Sequence changes in a nanobody modelled against a ParE-like toxin

The target is the ParE-like toxin of a type II ParDE toxin-antitoxin system from Anaeroplasma.

Target sequence: MIYSYELTDLVIKDIDDTLNYISNKLCNKKAAIDLMNNIEACINNICAFPLSYSNCNYYLIKDDSIRHAVIKNYILVFKIYDNKIIFLRFKYSKQNKIL

Starting nanobody, numbered sequentially along the chain: QVQLVESGGGLVQAGGSLRLSCAVSGRTSRPYGAGWFRQAPGKEREFVATIRWSGTFTLYADSVKGRFTISRDTAKNMVFLQMNSLKIEDTALYYCAVLLRFNLSGVLGPGGYDYWGQGTQVTVSS

Co-folded model of the target and the binder:
């Protein structure tokens, strides 16, 4: 079973800000393209096997439908809805691991 | 649904500059991003530049980086390509394209775009 997905405006902004930082501020086009590919692969795997990912405390609430995936040094936060995945946030993991 | 009209092409001497414009119209929602591609006679359509409609992320083909700048005007629904230090090798039909849905690495190839303009010819002479 393959879930459909949606991206929030916030997660799109999170991803684009990160890619721009790597590509233009850090001047590393190859790393930005590699991250693009890793995010695509992660989204595809989440849509195929969403329950294989751990629950997420990002919102500091109990909700079994909110999970996360680790992509290098980043966390992709998503919510499981019936047959749909909603991608919520994409954040640098060290900024959020203190919790 | 969405129509793209390029303008600004023409004949220019090597070392010169041109600015291409692409007007995006139609009853669709705001595009997710836009790109420029080019095709020389006998060659395949190749990636030139891409920009997110937010303006926060751009990428360029290595052959044009430092010489070309992609930009957009969200109020006027337009995409631009400023081309400086033009070379004979830049001679091609230049196409504007937009994508309406999230895509990542697909923006580097023509298959990642949903709508295309008719193209505007850029000819660089020695």

Every structure and outcome below reflects a computed view of the interface, not a laboratory measurement.

The first mutant changes R to K at position 52, in CDR2, and the target is predicted to be bound far worse than by the parent sequence. The binder's R52 lies against target D16 and forms a salt bridge with it. Lysine keeps the charge, yet the mutant cannot be placed reliably on the target, so positive charge alone appears insufficient. The change is dropped.

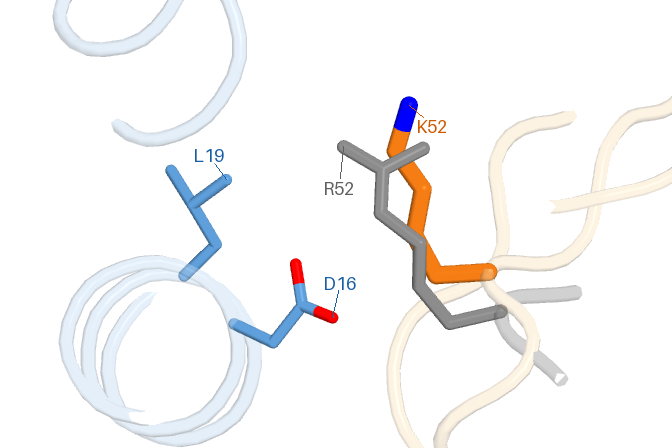
R to K at position 52 beside target D16 and L19, with the old side chain gray, the new one orange and target residues blue. These views use one predicted model apiece and draw its polar contacts as dashes; the description keeps to bonds found in a majority of the models.

With T to V at position 56 (CDR2) and L to H at position 108 (CDR3), the binder is expected to underperform the parent sequence. V56 sits closer against target D16 than threonine does, but H108 largely gives up leucine's contact with target I33, and the binder's S105 loses its hydrogen bond to target N37. A nonpolar group beside an acid, or a polar ring beside isoleucine, could be responsible. Neither is kept.

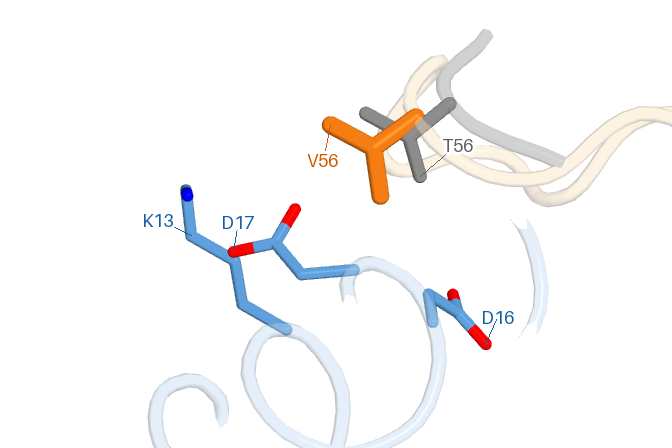
T to V at position 56, with target K13, D16 and D17.

After L to G at position 104, in CDR3, the modelled interface is plausibly more stable. Leucine rests on target M36, I39 and E40, whereas glycine keeps only the backbone hydrogen bond to E40. The binder shifts, giving up polar links to target K29, while its R30 gains a salt bridge with target D9 and its Y32 reaches target L7. Removing the side chain may allow a better overall seating. This mutant becomes the parent sequence.

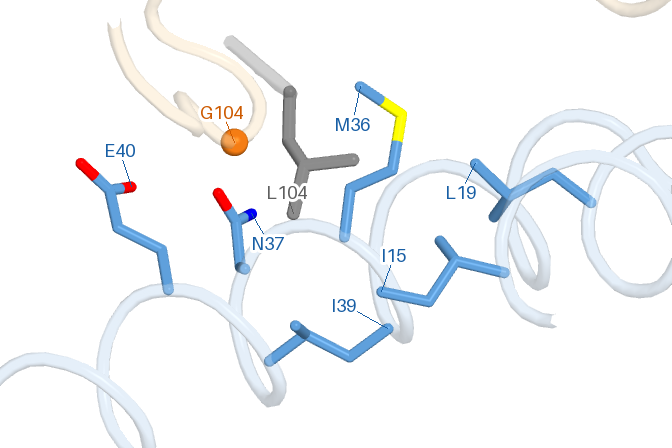
L to G at position 104, with target I15, L19, M36, N37, I39 and E40.

Following R to N at position 30 (CDR1) and G to Y at position 104, predicted affinity falls sharply. N30 loses the salt bridge with target D9. Y104 lies against target I15, L19, M36 and E40 and hydrogen-bonds to I12 and D16, but the binder moves again. Extensive local contact need not improve the whole, although the two changes cannot be judged separately. Both are discarded.

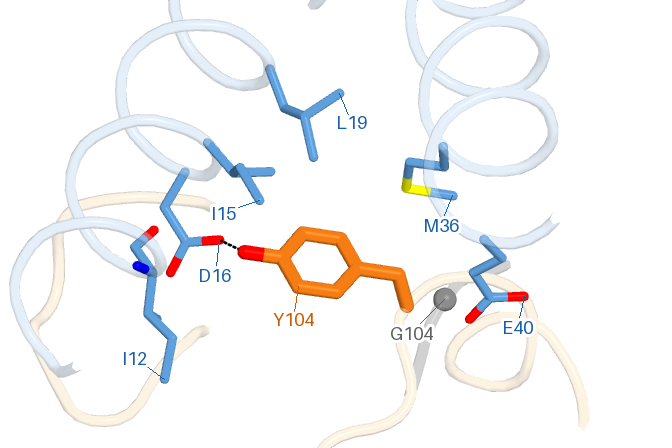
G to Y at position 104, with the old binder overlaid on the new pose and target I12, I15, D16, L19, M36 and E40 shown.

Following N to R at position 103, in CDR3, the target is predicted to be bound better. Both residues only graze target M36 and E40, though the binder's R101 now meets target Y5. Attraction between arginine and the acidic E40 may help, but the contacts do not settle the cause. R103 joins G104 in the parent sequence.

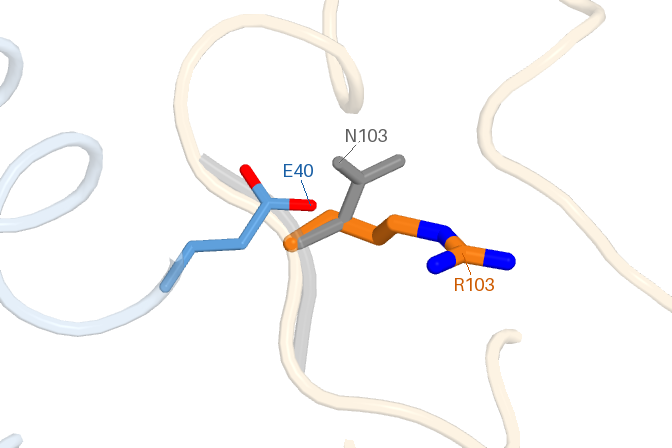
N to R at position 103, with target E40.

With S to P at position 29 (CDR1) and G to L at position 104, the binder is expected to fall far behind the parent sequence. Neither residue at 29 holds a steady contact. Leucine returns to target M36, I39 and E40, but the backbone bond to E40 disappears, the binder shifts, and its Y32 leaves target L7. This fits a preference for glycine at 104, though proline may also disturb CDR1. The pair is dropped.

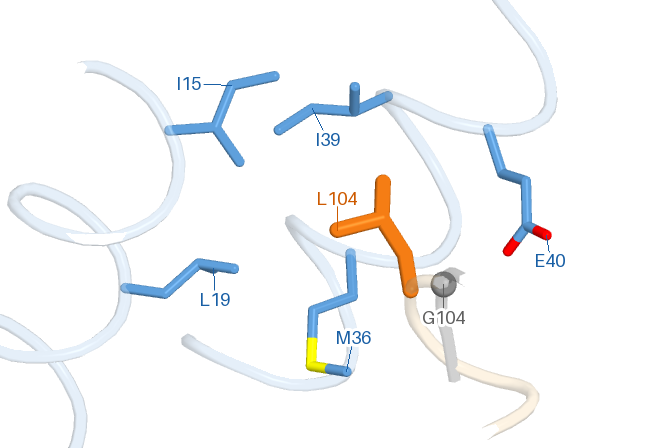
G to L at position 104, with the old binder overlaid on the new pose and target I15, L19, M36, I39 and E40 shown.

After R to G at position 30 and F to L at position 102 (CDR3), the modelled interface is much less stable. In the parent sequence, F102 occupies a largely hydrophobic patch formed by target L7, I15, M36, I39, E40 and I43. The smaller leucine reaches only I39 and E40, while keeping the backbone bond to target Y5. G30 also forfeits the salt bridge with target D9, so either loss could matter. Neither change is retained.

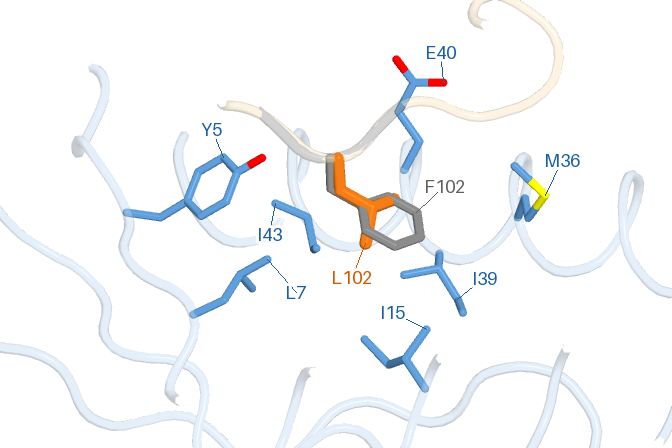
F to L at position 102, with target Y5, L7, I15, M36, I39, E40 and I43.

Following L to W at position 59 (CDR2) and F to L at position 102, computed affinity decreases steeply. W59 covers target K29 and I33 as leucine does, while L102 again misses target I15, M36 and I43. The repeated pattern suggests that this patch needs phenylalanine's broad ring, although the change at 102 is never tested alone. The parent sequence stands.

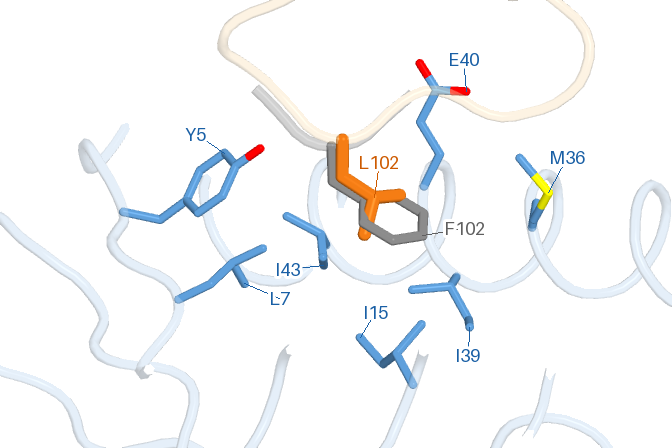
F to L at position 102, with target Y5, L7, I15, M36, I39, E40 and I43.

Following R to P at position 103 and G to L at position 104, the target is predicted to be bound far worse. P103 only brushes target E40, and L104 grazes target Y5 and E40 without glycine's backbone bond. Replacing a flexible pair with a rigid residue and a bulky one may distort the loop, and it also removes a positive charge near E40. Both changes are set aside.

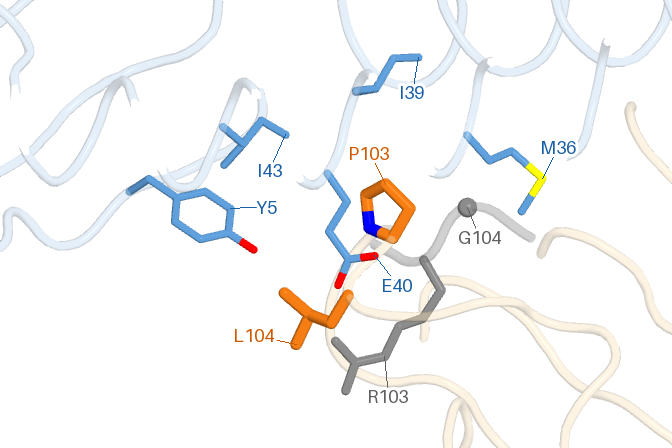
R to P at position 103 and G to L at position 104, with the old binder overlaid on the new pose and target Y5, M36, I39, E40 and I43 shown.

With P to I at position 31 (CDR1) and R to I at position 52, the binder is expected to outbind the parent sequence. Position 31 has no steady contact before or after. I52 abandons the salt bridge with target D16 and only lightly meets target I12, D16 and L19. The binder's T56 now hydrogen-bonds to D16, and its R30 to the backbone of target L7. The salt bridge thus seems dispensable in this setting, unlike what the earlier lysine mutant might suggest. Neither change can be credited alone, and both enter the parent sequence.

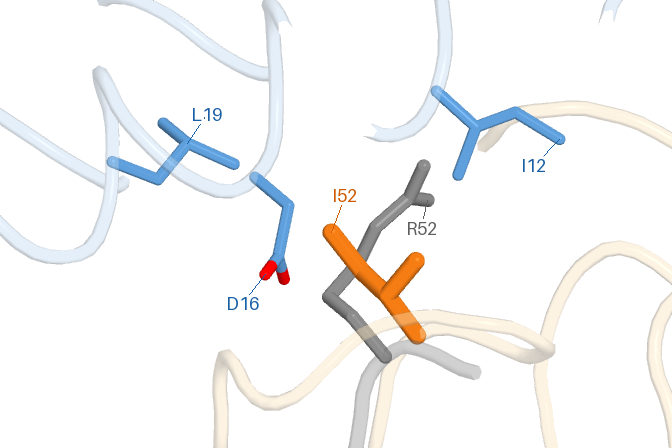
R to I at position 52, with target I12, D16 and L19.

After F to M at position 57 (CDR2) and R to Y at position 101 (CDR3), the modelled interface is far less stable. F57 spans target L19, N20, A32 and M36 and bonds to D16 through its backbone, whereas methionine keeps only L19 and M36. Y101 still rests on target Y5 but lacks arginine's hydrogen bond to target N44. The salt bridge that the binder's R103 makes with target E40 in the parent sequence also breaks. The pair is dropped.

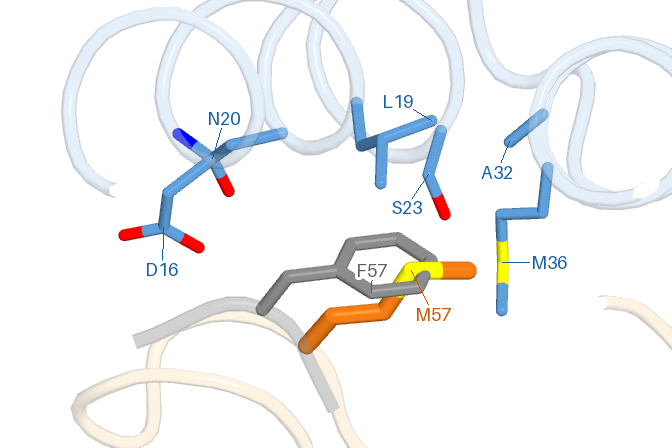
F to M at position 57, with target D16, L19, N20, S23, A32 and M36.

Following R to L at position 30 and T to A at position 56, predicted affinity decreases. Leucine cannot reproduce arginine's salt bridges with target E6 and D9 or its bond to the L7 backbone. Alanine keeps the backbone bond to target D16 but has no hydroxyl for D16 and N20. New bonds to D16 from the binder's S54 and G55 apparently do not compensate, and neither change is kept.

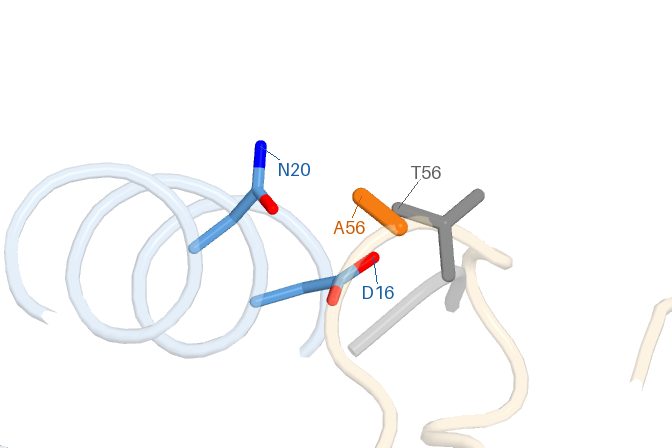
T to A at position 56, with target D16 and N20.

Following F to I at position 57 and L to I at position 59, the target is predicted to be bound much worse. I57 retains target L19 and N20 but loses A32, M36 and the backbone bond to D16. I59 no longer reaches target K29 or I33. Both positions remain hydrophobic, which suggests that shape and reach matter. The parent sequence is unchanged.

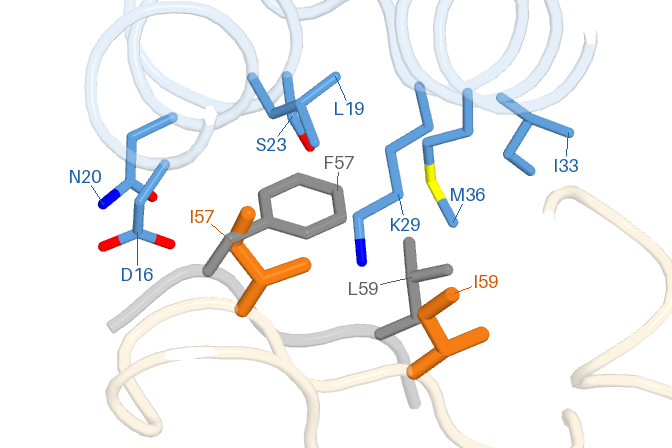
F to I at position 57 and L to I at position 59, with target D16, L19, N20, S23, K29, I33 and M36.

With T to G at position 58, in CDR2, the binder is expected to track the parent sequence closely. Threonine only skims target K29 and glycine makes no steady contact, so this side chain probably contributes little. The change is not carried forward.

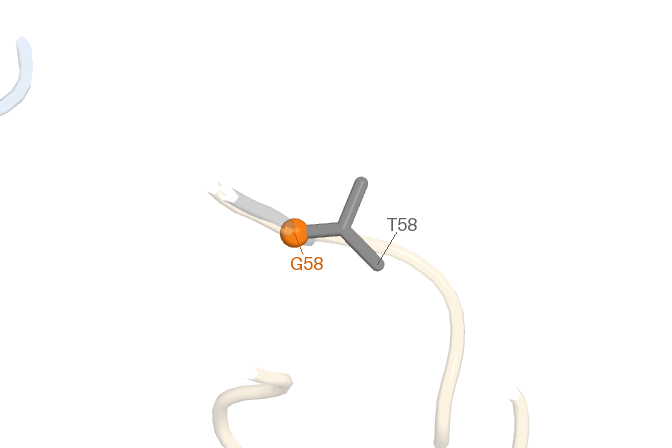
T to G at position 58, with no target residue close enough to be drawn.

After F to I at position 57 alone, the modelled interface is much less stable. Of phenylalanine's partners on the target, isoleucine keeps only L19, and the neighboring T56 loses its backbone bond to target D16 and its bond to N20. This change suffices for a large predicted loss, probably because a flat ring spans the two target helices better than a branched side chain. F57 stays.

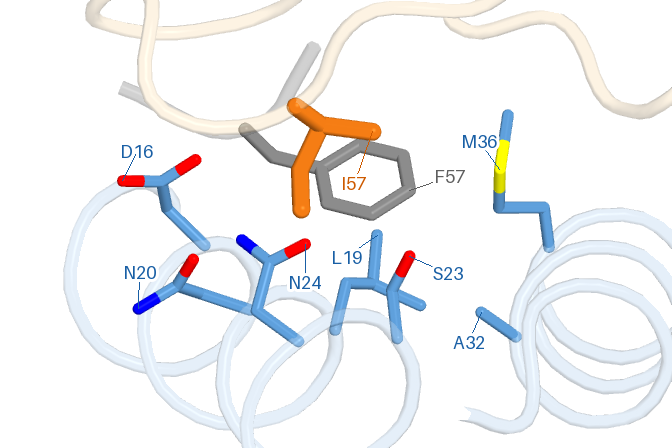
F to I at position 57, with target D16, L19, N20, S23, N24, A32 and M36.

Following T to S at position 56, computed affinity decreases. Serine still hydrogen-bonds to target N20 but loses threonine's bonds to D16, which the binder's S54 now engages. A hydroxyl alone seems insufficient, and threonine's methyl group may help orient it. T56 is retained.

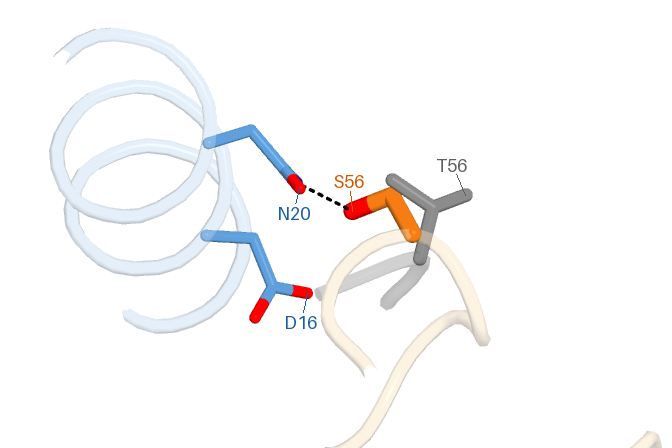
T to S at position 56, with target D16 and N20.

The best design overall carries P to I at position 31, R to I at position 52, N to R at position 103 and L to G at position 104. It has a confidently modelled interface and is predicted to bind far better than the starting nanobody.

Final sequence: QVQLVESGGGLVQAGGSLRLSCAVSGRTSRIYGAGWFRQAPGKEREFVATIIWSGTFTLYADSVKGRFTISRDTAKNMVFLQMNSLKIEDTALYYCAVLLRFRGSGVLGPGGYDYWGQGTQVTVSS

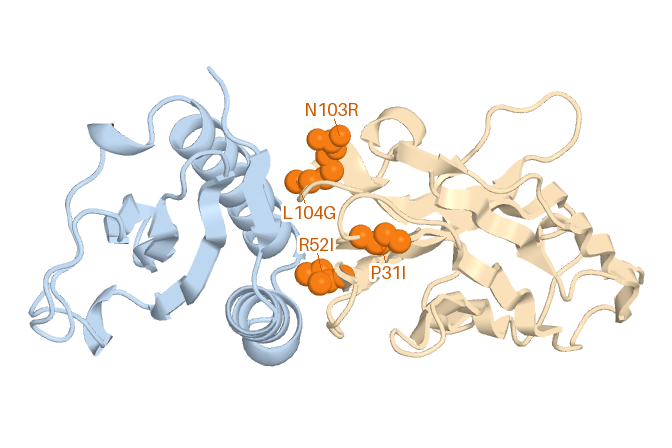
The whole final complex, with the target pale blue, the binder pale orange and side chains that differ from the start as orange spheres.

Against this target, the predictions favor two aromatic anchors on the binder: F57 across target L19, N20, A32 and M36, and F102 in the patch around target L7, I15, M36, I39 and I43. They favor glycine at 104, with its backbone bonded to target E40, arginine at 103 beside the same acid, and threonine at 56 for target D16 and N20. Arginine at 30, facing target E6 and D9, and the two isoleucines at 31 and 52 are supported only by paired changes. The binder's Y32, L59, R101, S105 and V107 complete the interface, while position 58 appears tolerant. The predictions disfavor bulk at 104, aliphatic replacements for either phenylalanine, loss of the charge at 30, and the seemingly conservative lysine at 52 and serine at 56.